# Antibody Fv variants against TusC

The target is sulfurtransferase complex subunit TusC from Pseudoalteromonas.

Target sequence: MSENILVINHTAPFDGANIREGLDMALIFAALDQNVSWLFKGPAVLALKAGNNASHLGMKNYFKQLKTLEIYDVEQIYVCAEAMSQFDLTTDDLNIDAQLLTLDAQQALLQQQDKVVSL

Starting Fv, each chain numbered sequentially: VH: QVQLQESGPGLVKPSETLSLTCTVSGFSVTGREVHWVRQAPGKGLEWLGVIFGPGFTEYNTPFTSRLTISVDTSKNQFSLKLSSVTAADTAVYYCARRRRLALDHWGQGTLVTVSS VL: EIVLTQSPDFQSVTPKEKVTITCRASQSVGKYLHWYQQKPDQSPKLLIKHASELQSGIPSRFSGSGSGTDFTLTINSLEAEDAATYYCQQSYYVQSTFGQGTKLEIK

The predicted pose of the binder on its target:
């Protein structure tokens, strides 16, 4: 029986560890046939920005690993609309396809999860 | 082969609840979004809402008080309920699967007429 | 709400000619605009996703372009089977919207 799992990244991507952990969690739960959503809030949205220097701070393999999202069909990837506006980003500035969620939509998403993993 | 098929009553009386199902095959309902779209006769497409998993739904704003979209994973079925219907709710109702943000497979649609 | 406005609403066209349909968004939707074809009494069919990416199985006479607020669907050398209504759709937000449609008829 599948559960609804939400992975949240909300911290700045200083060394890539939290973003890699978020990716690993999303892929692990998807491989276990769960309903996985992945939400980026606050400065974490900067980790998705296209053109980041992935070789700096060991992030090079992280961007290659994003392609595994397609293999496991992890497509429910969301970014906080307020955070995107704060950092002057649109979703086509990102390395992956993602949709904006307003704060109200994020609250609705959270209320319906069986598990939430916040990083 | 991906297939979606809408079903339900063809006629609904005003003020009652319109209830439809979308039966899917060729893909797992786990980890997949299904969208509902309707089209009044001679009119354009109107997005109604989306469901991902049993609990995540978003509805087109005019419908938030009347629309419920749900999923039954054991039956590979999605459901739509629209309460307090009027003649303006007469339409062909579609369910469709999302991939890469686009609706790549659509059901055949089912006409629902609201009439006394 | 993001409003998508298509032009023209209706066009009568001759086979073999080039046809251009536009979609204008009330605010930027990046590249997350998709085009659908709907023939009479049929379900919509995805033609183009992400503004310009041709869906598998769609003839190469169809193409799309644009980003932000202004998008174009082009049919190079129209065929009789292309008589249909065409819709744009944005998925920039989870709450999606469709354009009002553009109907193409064969002269």
């Amino acid at each position: 029986m599948s559960e609804n799992i939400l992975v949240i990244n909300h911290t700045a991507p200083f060394d890539g560890a939290n973003i890699r952990e978020g990716l690993d969690m999303a892929l692990i739960f998807a491989a276990l046939d769960q309903n996985v959503s992945w939400l980026f809030k606050g400065p974490a949205v900067l980790a998705l920005k296209a053109g980041n220097n992935a070789s700096h701070l060991g992030m090079k393999n992280y961007f290659k690993q994003l392609k595994t999202l397609e293999i496991y069909d992890v497509e429910q990837i969301y970014v906080c609309a307020e955070a995107m506006s704060q950092f002057d980003l649109t979703t086509d500035d990102l390395n992956i396809d993602a949709q904006l969620l307003t704060l109200d939509a994020q609250q609705a998403l959270l209320q319906q999860q069986d598990k939430v993993v916040s990083l | 082969q991906v297939q979606l098929q809408e079903s339900g009553p063809g006629l609904v009386k005003p003020s009652e609840t319109l209830s439809l199902t979308c039966t899917v095959s060729g893909f797992s309902v786990t980890g997949r979004e299904v969208h509902w779209v309707r089209q009044a006769p001679g009119k354009g497409l109107e997005w109604l809402g989306v469901i991902f998993g049993p609990g995540f739904t978003e509805y087109n704003t005019p419908f938030t008080s009347r629309l419920t979209i749900s999923v039954d994973t054991s039956k590979n079925q999605f459901s739509l309920k629209l309460s307090s219907v009027t003649a303006a709710d007469t339409a062909v109702y579609y369910c469709a699967r999302r991939r890469r943000l686009a609706l790549d497979h659509w059901g055949q649609g089912t006409l629902v007429t609201v009439s006394s | 709400e993001i409003v998508l406005t298509q032009s023209p609403d209706f066009q009568s066209v001759t086979p073999k000619e080039k046809v251009t349909i536009t979609c204008r968004a009330s605010q930027s939707v990046g590249k997350y605009l998709h085009w659908y074809q709907q023939k009479p009494d049929q379900s919509p069919k995805l033609l183009i996703k992400h503004a310009s990416e041709l869906q598998s199985g769609i003839p190469s006479r169809f193409s799309g372009s644009g980003s932000g607020t202004d998008f174009t669907l082009t049919i190079n050398s129209l065929e009789a089977e292309d008589a249909a209504t065409y819709y744009c759709q944005q998925s920039y937000y989870v709450q999606s919207t469709f354009g009002q449609g553009t109907k193409l008829e064969i002269k």

All structures and binding effects here are computed, not measured.

## Design 1: light-chain p.Tyr32Trp

Light-chain Tyr32, in CDR-L1, rests against target Thr91 and Asp97, hydrogen-bonding to the latter. With tryptophan, predicted binding is essentially unchanged, and the start remains the running best. The indole keeps both neighbours and bonds to the target Ala98 backbone instead, suggesting that either aromatic ring fits.

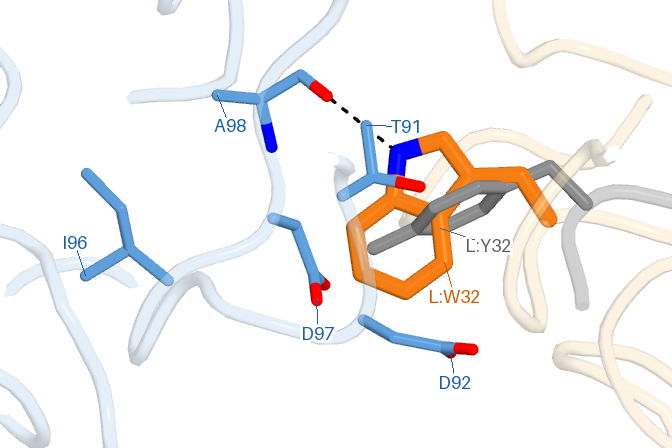
Light-chain p.Tyr32Trp, old side chain gray and new orange, with target Thr91, Asp97 and Ala98 in blue. Throughout, dashed lines are the polar contacts of just the one model drawn; the text counts only contacts that most of the models share.

## Design 2: heavy-chain p.Phe56Arg

Heavy-chain Phe56, in CDR-H2, contacts Leu109 on a target helix. Arginine is predicted to be severely damaging. No reliable pose emerges, plausibly because a charge suits this nonpolar patch poorly.

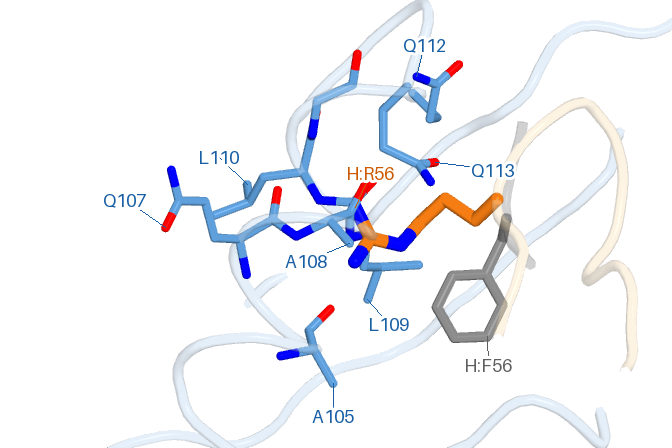
Heavy-chain p.Phe56Arg overlaid on the earlier pose, near target Ala108 and Leu109.

## Design 3: heavy-chain p.Pro54Ser

Heavy-chain Pro54, in CDR-H2, only grazes target strand residues Asn4 and Asn35. Serine improves predicted binding, giving a new running best. It packs against both, and its backbone hydrogen-bonds to target Asn4. Removing proline's ring may let the loop settle closer.

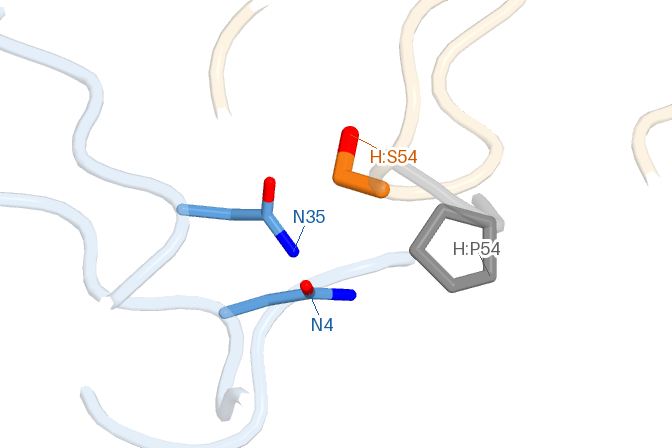
Heavy-chain p.Pro54Ser beside target Asn4 and Asn35.

## Design 4: heavy-chain p.Thr30Gln, light-chain p.Tyr32Arg

Heavy-chain Thr30 touches target Asp33, while light-chain Tyr32 meets target Thr91 and Asp97. The pair is predicted to bind worse and is dropped. Glutamine adds hydrogen bonds to target Ser2 and the Asp33 backbone, but arginine keeps only Thr91. Lost aromatic packing may outweigh the gains.

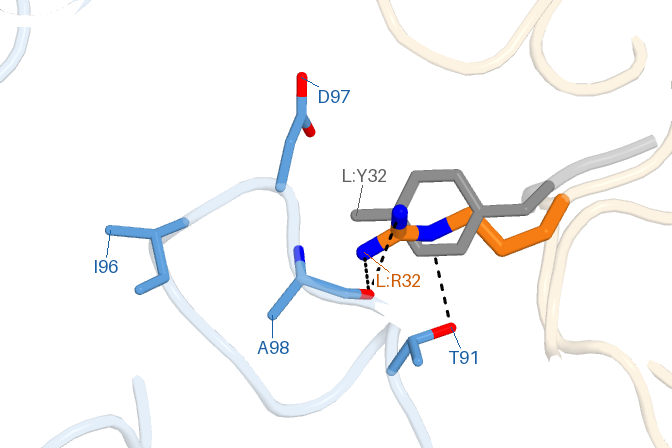
Light-chain p.Tyr32Arg near target Thr91 and Asp97.

## Design 5: heavy-chain p.Phe56Glu, light-chain p.Ser28His

Heavy-chain Phe56 covers target Ala108 and Leu109; light-chain Ser28 skims target Thr90. The modelled interface deteriorates sharply, and neither mutation is kept. The Fv cannot be placed confidently. Charge against the nonpolar helix is again the suspect, though histidine may contribute.

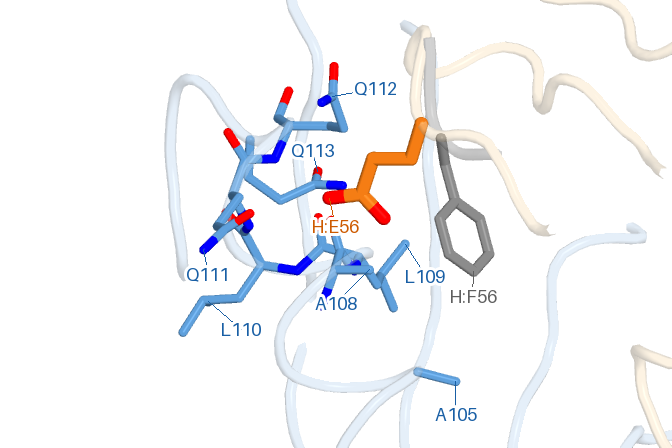
Heavy-chain p.Phe56Glu overlaid on the earlier pose, near target Ala108 and Leu109.

## Design 6: heavy-chain p.Gly31Ile and p.Ser54Thr

The backbones of heavy-chain Gly31 (CDR-H1) and Ser54 hydrogen-bond to target Asn35 and Asn4, respectively. These mutations are expected to reduce affinity, so the running best stands. Both bonds disappear, although threonine still touches target Asn4. Branched side chains may hinder the backbone's approach.

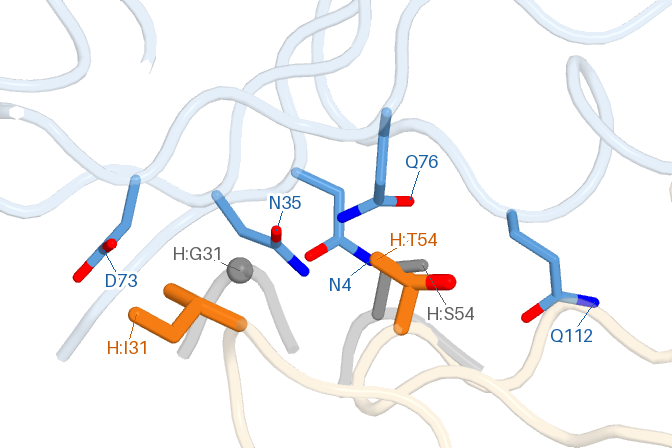
Heavy-chain p.Gly31Ile and p.Ser54Thr near target Asn4, Asn35 and Asp73.

## Design 7: light-chain p.Tyr93His and p.Val94Glu

In CDR-L3, light-chain Tyr93 contacts target Gln99 and Leu100, and light-chain Val94 nestles among target Tyr78, Gln99 and Leu101. Predicted binding is greatly reduced, and both mutations are discarded. There is no dependable pose, perhaps because these strands need hydrophobic partners.

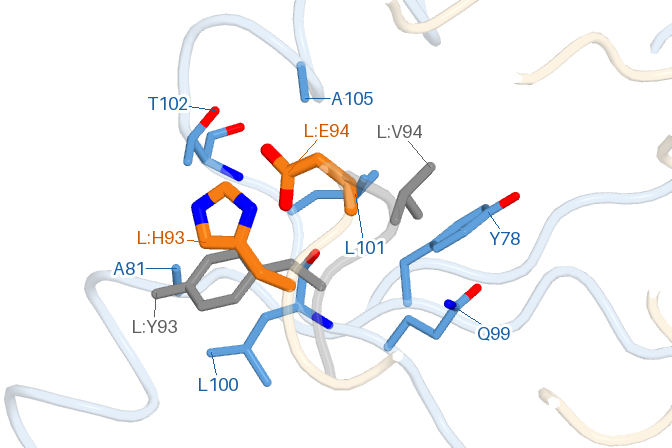
Light-chain p.Tyr93His and p.Val94Glu overlaid on the earlier pose, near target Tyr78, Leu100 and Leu101.

## Design 8: heavy-chain p.Gly31Asn and p.Glu58Gln

Heavy-chain Gly31 bonds through its backbone to target Asn35, and heavy-chain Glu58 touches target Ala105. The combination is predicted to be advantageous and becomes the running best. Asparagine preserves that bond and adds others to the backbones of target Gln34 and Val36; glutamine retains Ala105. The added bonds could explain the gain, as could shedding negative charge near an acidic target surface.

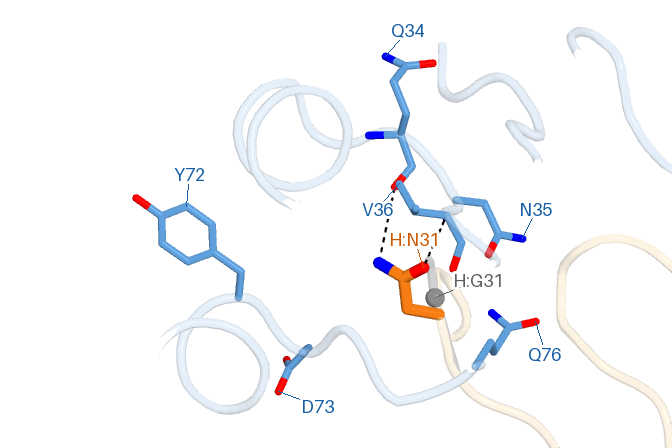
Heavy-chain p.Gly31Asn beside target Gln34, Asn35 and Val36.

## Design 9: light-chain p.Tyr92Trp and p.Tyr93Phe

Light-chain Tyr92 lies against target Thr90, Thr91 and Leu100, and light-chain Tyr93 against target Ala81 and Leu100. The pair is predicted to be tolerated, without displacing the running best. Tryptophan reaches further, including target Val79, Met84 and Leu94, while phenylalanine keeps Leu100. Hydrogen bonds lost elsewhere may offset the extra packing.

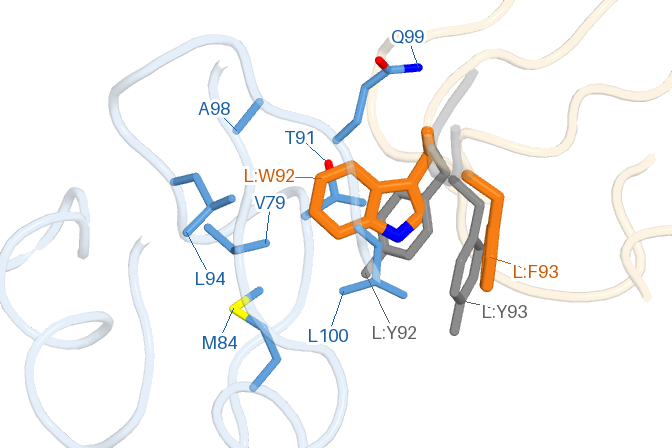
Light-chain p.Tyr92Trp and p.Tyr93Phe near target Met84, Leu94 and Leu100.

## Design 10: light-chain p.His50Asn and p.Val94Asn

Light-chain His50, in CDR-L2, brushes target Asp97. Light-chain Val94 contacts target Tyr78, Gln99 and Leu101 and pairs backbones with Leu100. This design is predicted to bind far worse and is set aside. Light-chain Asn50 has no stable partner, and light-chain Asn94 keeps only target Leu101, consistent with a need for nonpolar packing there.

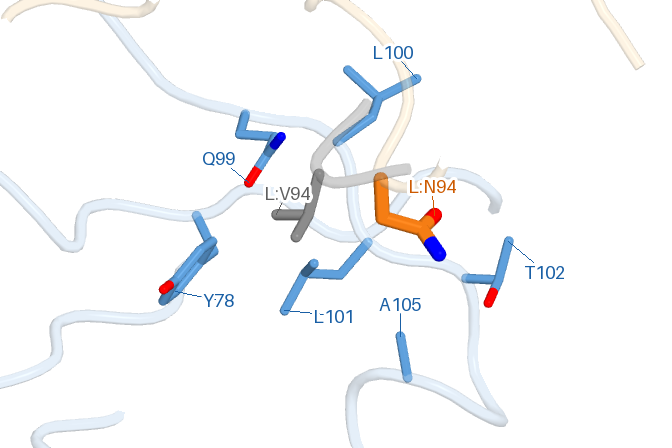
Light-chain p.Val94Asn near target Tyr78, Gln99 and Leu101.

## Design 11: light-chain p.Gly30Lys

Light-chain Gly30 sits at the fringe of target Thr91 and Asp92. Lysine reduces predicted binding, so glycine stays. Lysine hydrogen-bonds to the target backbone at Leu89, Thr90 and Asp92, but light-chain Lys31 and Tyr32 lose contacts. Accommodating it may disturb CDR-L1.

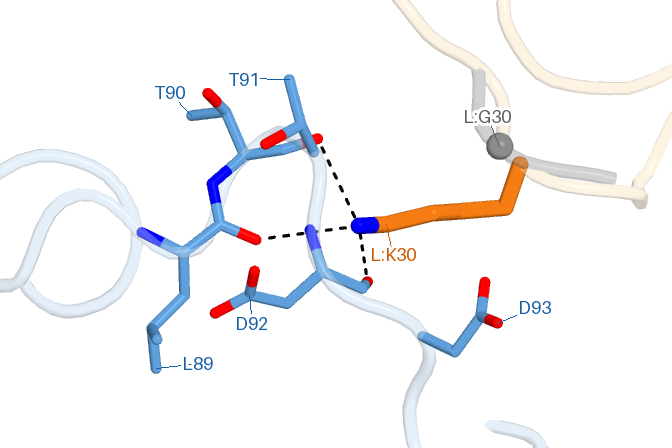
Light-chain p.Gly30Lys beside target Leu89, Thr90 and Asp92.

## Design 12: heavy-chain p.Phe52Ala, light-chain p.Lys31Arg

Heavy-chain Phe52 leans on target Gln76. Light-chain Lys31 forms a salt bridge with target Asp97 and a backbone hydrogen bond to Asp92. The modelled interface improves, making this the running best.

Alanine makes no lasting contact and arginine keeps only the backbone bond, so their own contacts do not explain the gain. Removing the ring may make room for neighbours: heavy-chain Glu33 regains a hydrogen bond to target Gln76, and heavy-chain Phe56 reaches target Tyr78. Neither mutation is tested alone.

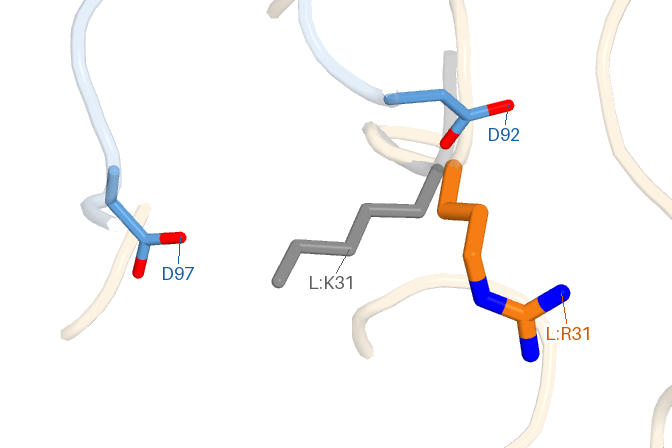
Light-chain p.Lys31Arg near target Asp92 and Asp97.

## Design 13: heavy-chain p.Asn31Ile and p.Ser54Asp

Heavy-chain Asn31 hydrogen-bonds along target Gln34 to Val36, and heavy-chain Ser54 engages target Asn4 and Asn35. The mutations are expected to reduce affinity greatly and are not retained. The pose shifts, with both positions disengaged, possibly because neither replacement sustains this polar network.

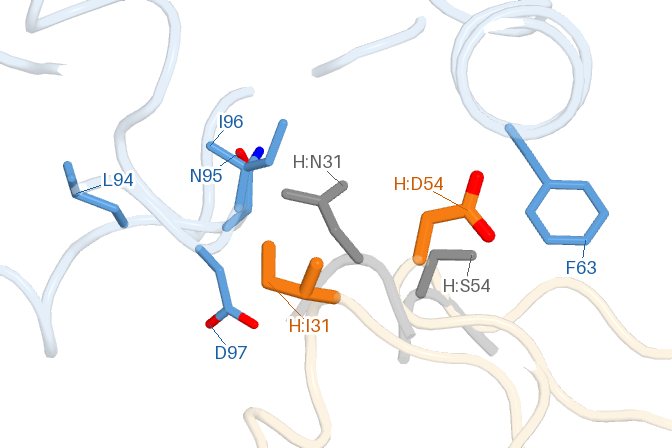
Heavy-chain p.Asn31Ile and p.Ser54Asp, with the old binder overlaid on the new pose and target Phe63, Asn95 and Ile96 drawn.

## Design 14: heavy-chain p.Phe56Thr, light-chain p.Tyr32Asn

Heavy-chain Phe56 contacts target Tyr78, Ala108 and Leu109; light-chain Tyr32 spans target Thr91, Asp97 and Ala98. Predicted binding is reduced, so both rings stay. Threonine touches target Gln112 instead, and asparagine hydrogen-bonds to target Thr91. New polar contacts apparently cannot replace broad aromatic packing.

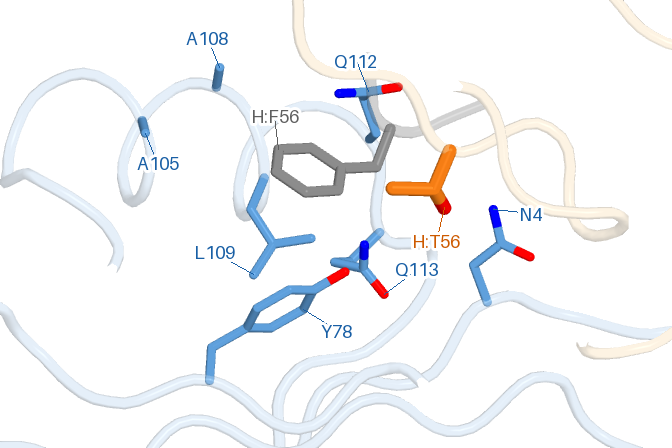
Heavy-chain p.Phe56Thr near target Tyr78, Leu109 and Gln112.

## Design 15: light-chain p.Tyr93Gly

Light-chain Tyr93 lies across target Leu100 and Thr102. Glycine is predicted to be highly damaging and is not adopted. It makes no persistent contact, and heavy-chain contacts also lapse. Lost packing and added flexibility may unsettle the whole Fv's placement.

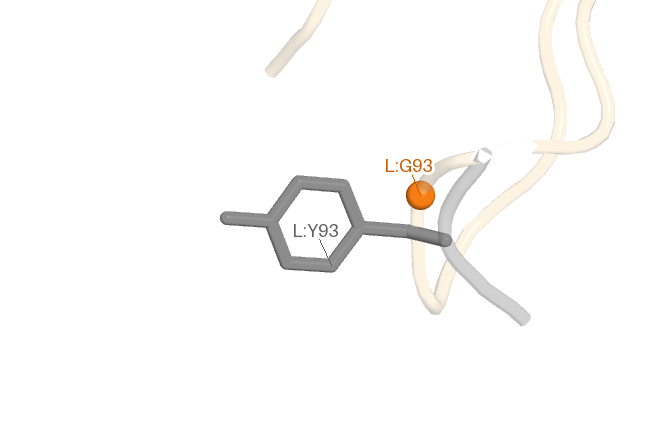
Light-chain p.Tyr93Gly, with the old binder overlaid on the new pose and no target residue near enough to draw.

## Design 16: heavy-chain p.Arg98Ser, light-chain p.Tyr92Leu

Heavy-chain Arg98, in CDR-H3, hydrogen-bonds to target Gln99 and the Glu75 backbone. Light-chain Tyr92 covers target Thr90, Thr91 and Leu100, pairing backbones with the last. Predicted binding falls steeply, and the running best holds. No trustworthy pose remains; either smaller side chain might fail to bridge its site.

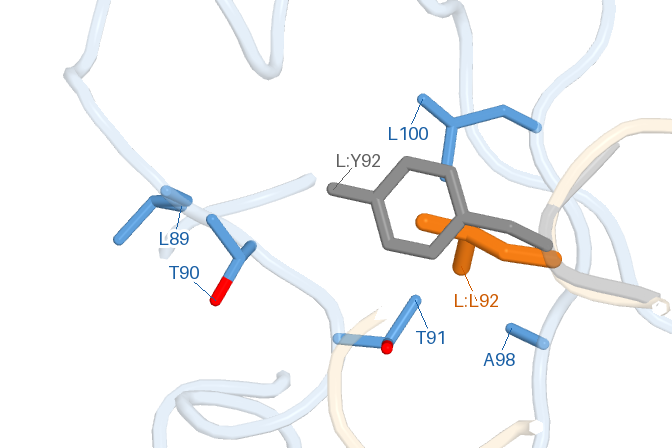
Light-chain p.Tyr92Leu overlaid on the earlier pose, near target Thr90, Thr91 and Leu100.

## What the predictions favor

Design 12 is the overall best, with a confidently modelled interface and far better predicted binding than the start. It carries heavy-chain p.Gly31Asn, p.Phe52Ala, p.Pro54Ser and p.Glu58Gln, plus light-chain p.Lys31Arg.

Final Fv: VH: QVQLQESGPGLVKPSETLSLTCTVSGFSVTNREVHWVRQAPGKGLEWLGVIAGSGFTQYNTPFTSRLTISVDTSKNQFSLKLSSVTAADTAVYYCARRRRLALDHWGQGTLVTVSS VL: EIVLTQSPDFQSVTPKEKVTITCRASQSVGRYLHWYQQKPDQSPKLLIKHASELQSGIPSRFSGSGSGTDFTLTINSLEAEDAATYYCQQSYYVQSTFGQGTKLEIK

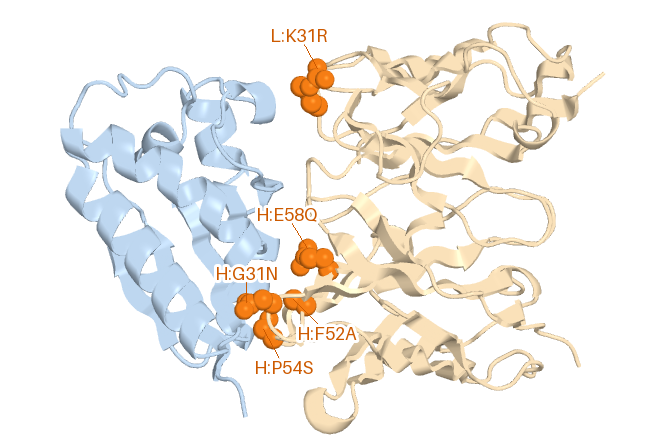
The final complex, target pale blue and binder pale orange, with side chains differing from the start as orange spheres.

The predictions favor hydrophobic cover for the target's Gln99–Leu101 strand and nearby helix: aromatics at light-chain 92 and 93, valine at light-chain 94 and phenylalanine at heavy-chain 56. Tyrosine or tryptophan suits light-chain 32.

Near target Asn4 and Asn35, they favor compact, neutral polar residues, namely heavy-chain Asn31 and Ser54. Heavy-chain Arg32, Arg99 and Arg100 pair with the target's acidic Glu70, Asp73 and Glu75 patch, though these arginines are never varied.

The predictions disfavor charge at heavy-chain 56, glycine at light-chain 93 and lysine at light-chain 30. Paired mutations also argue, less directly, against isoleucine at heavy-chain 31 and polar residues at light-chain 94. Extra hydrogen bonds tend not to improve predicted binding when they cost aromatic packing.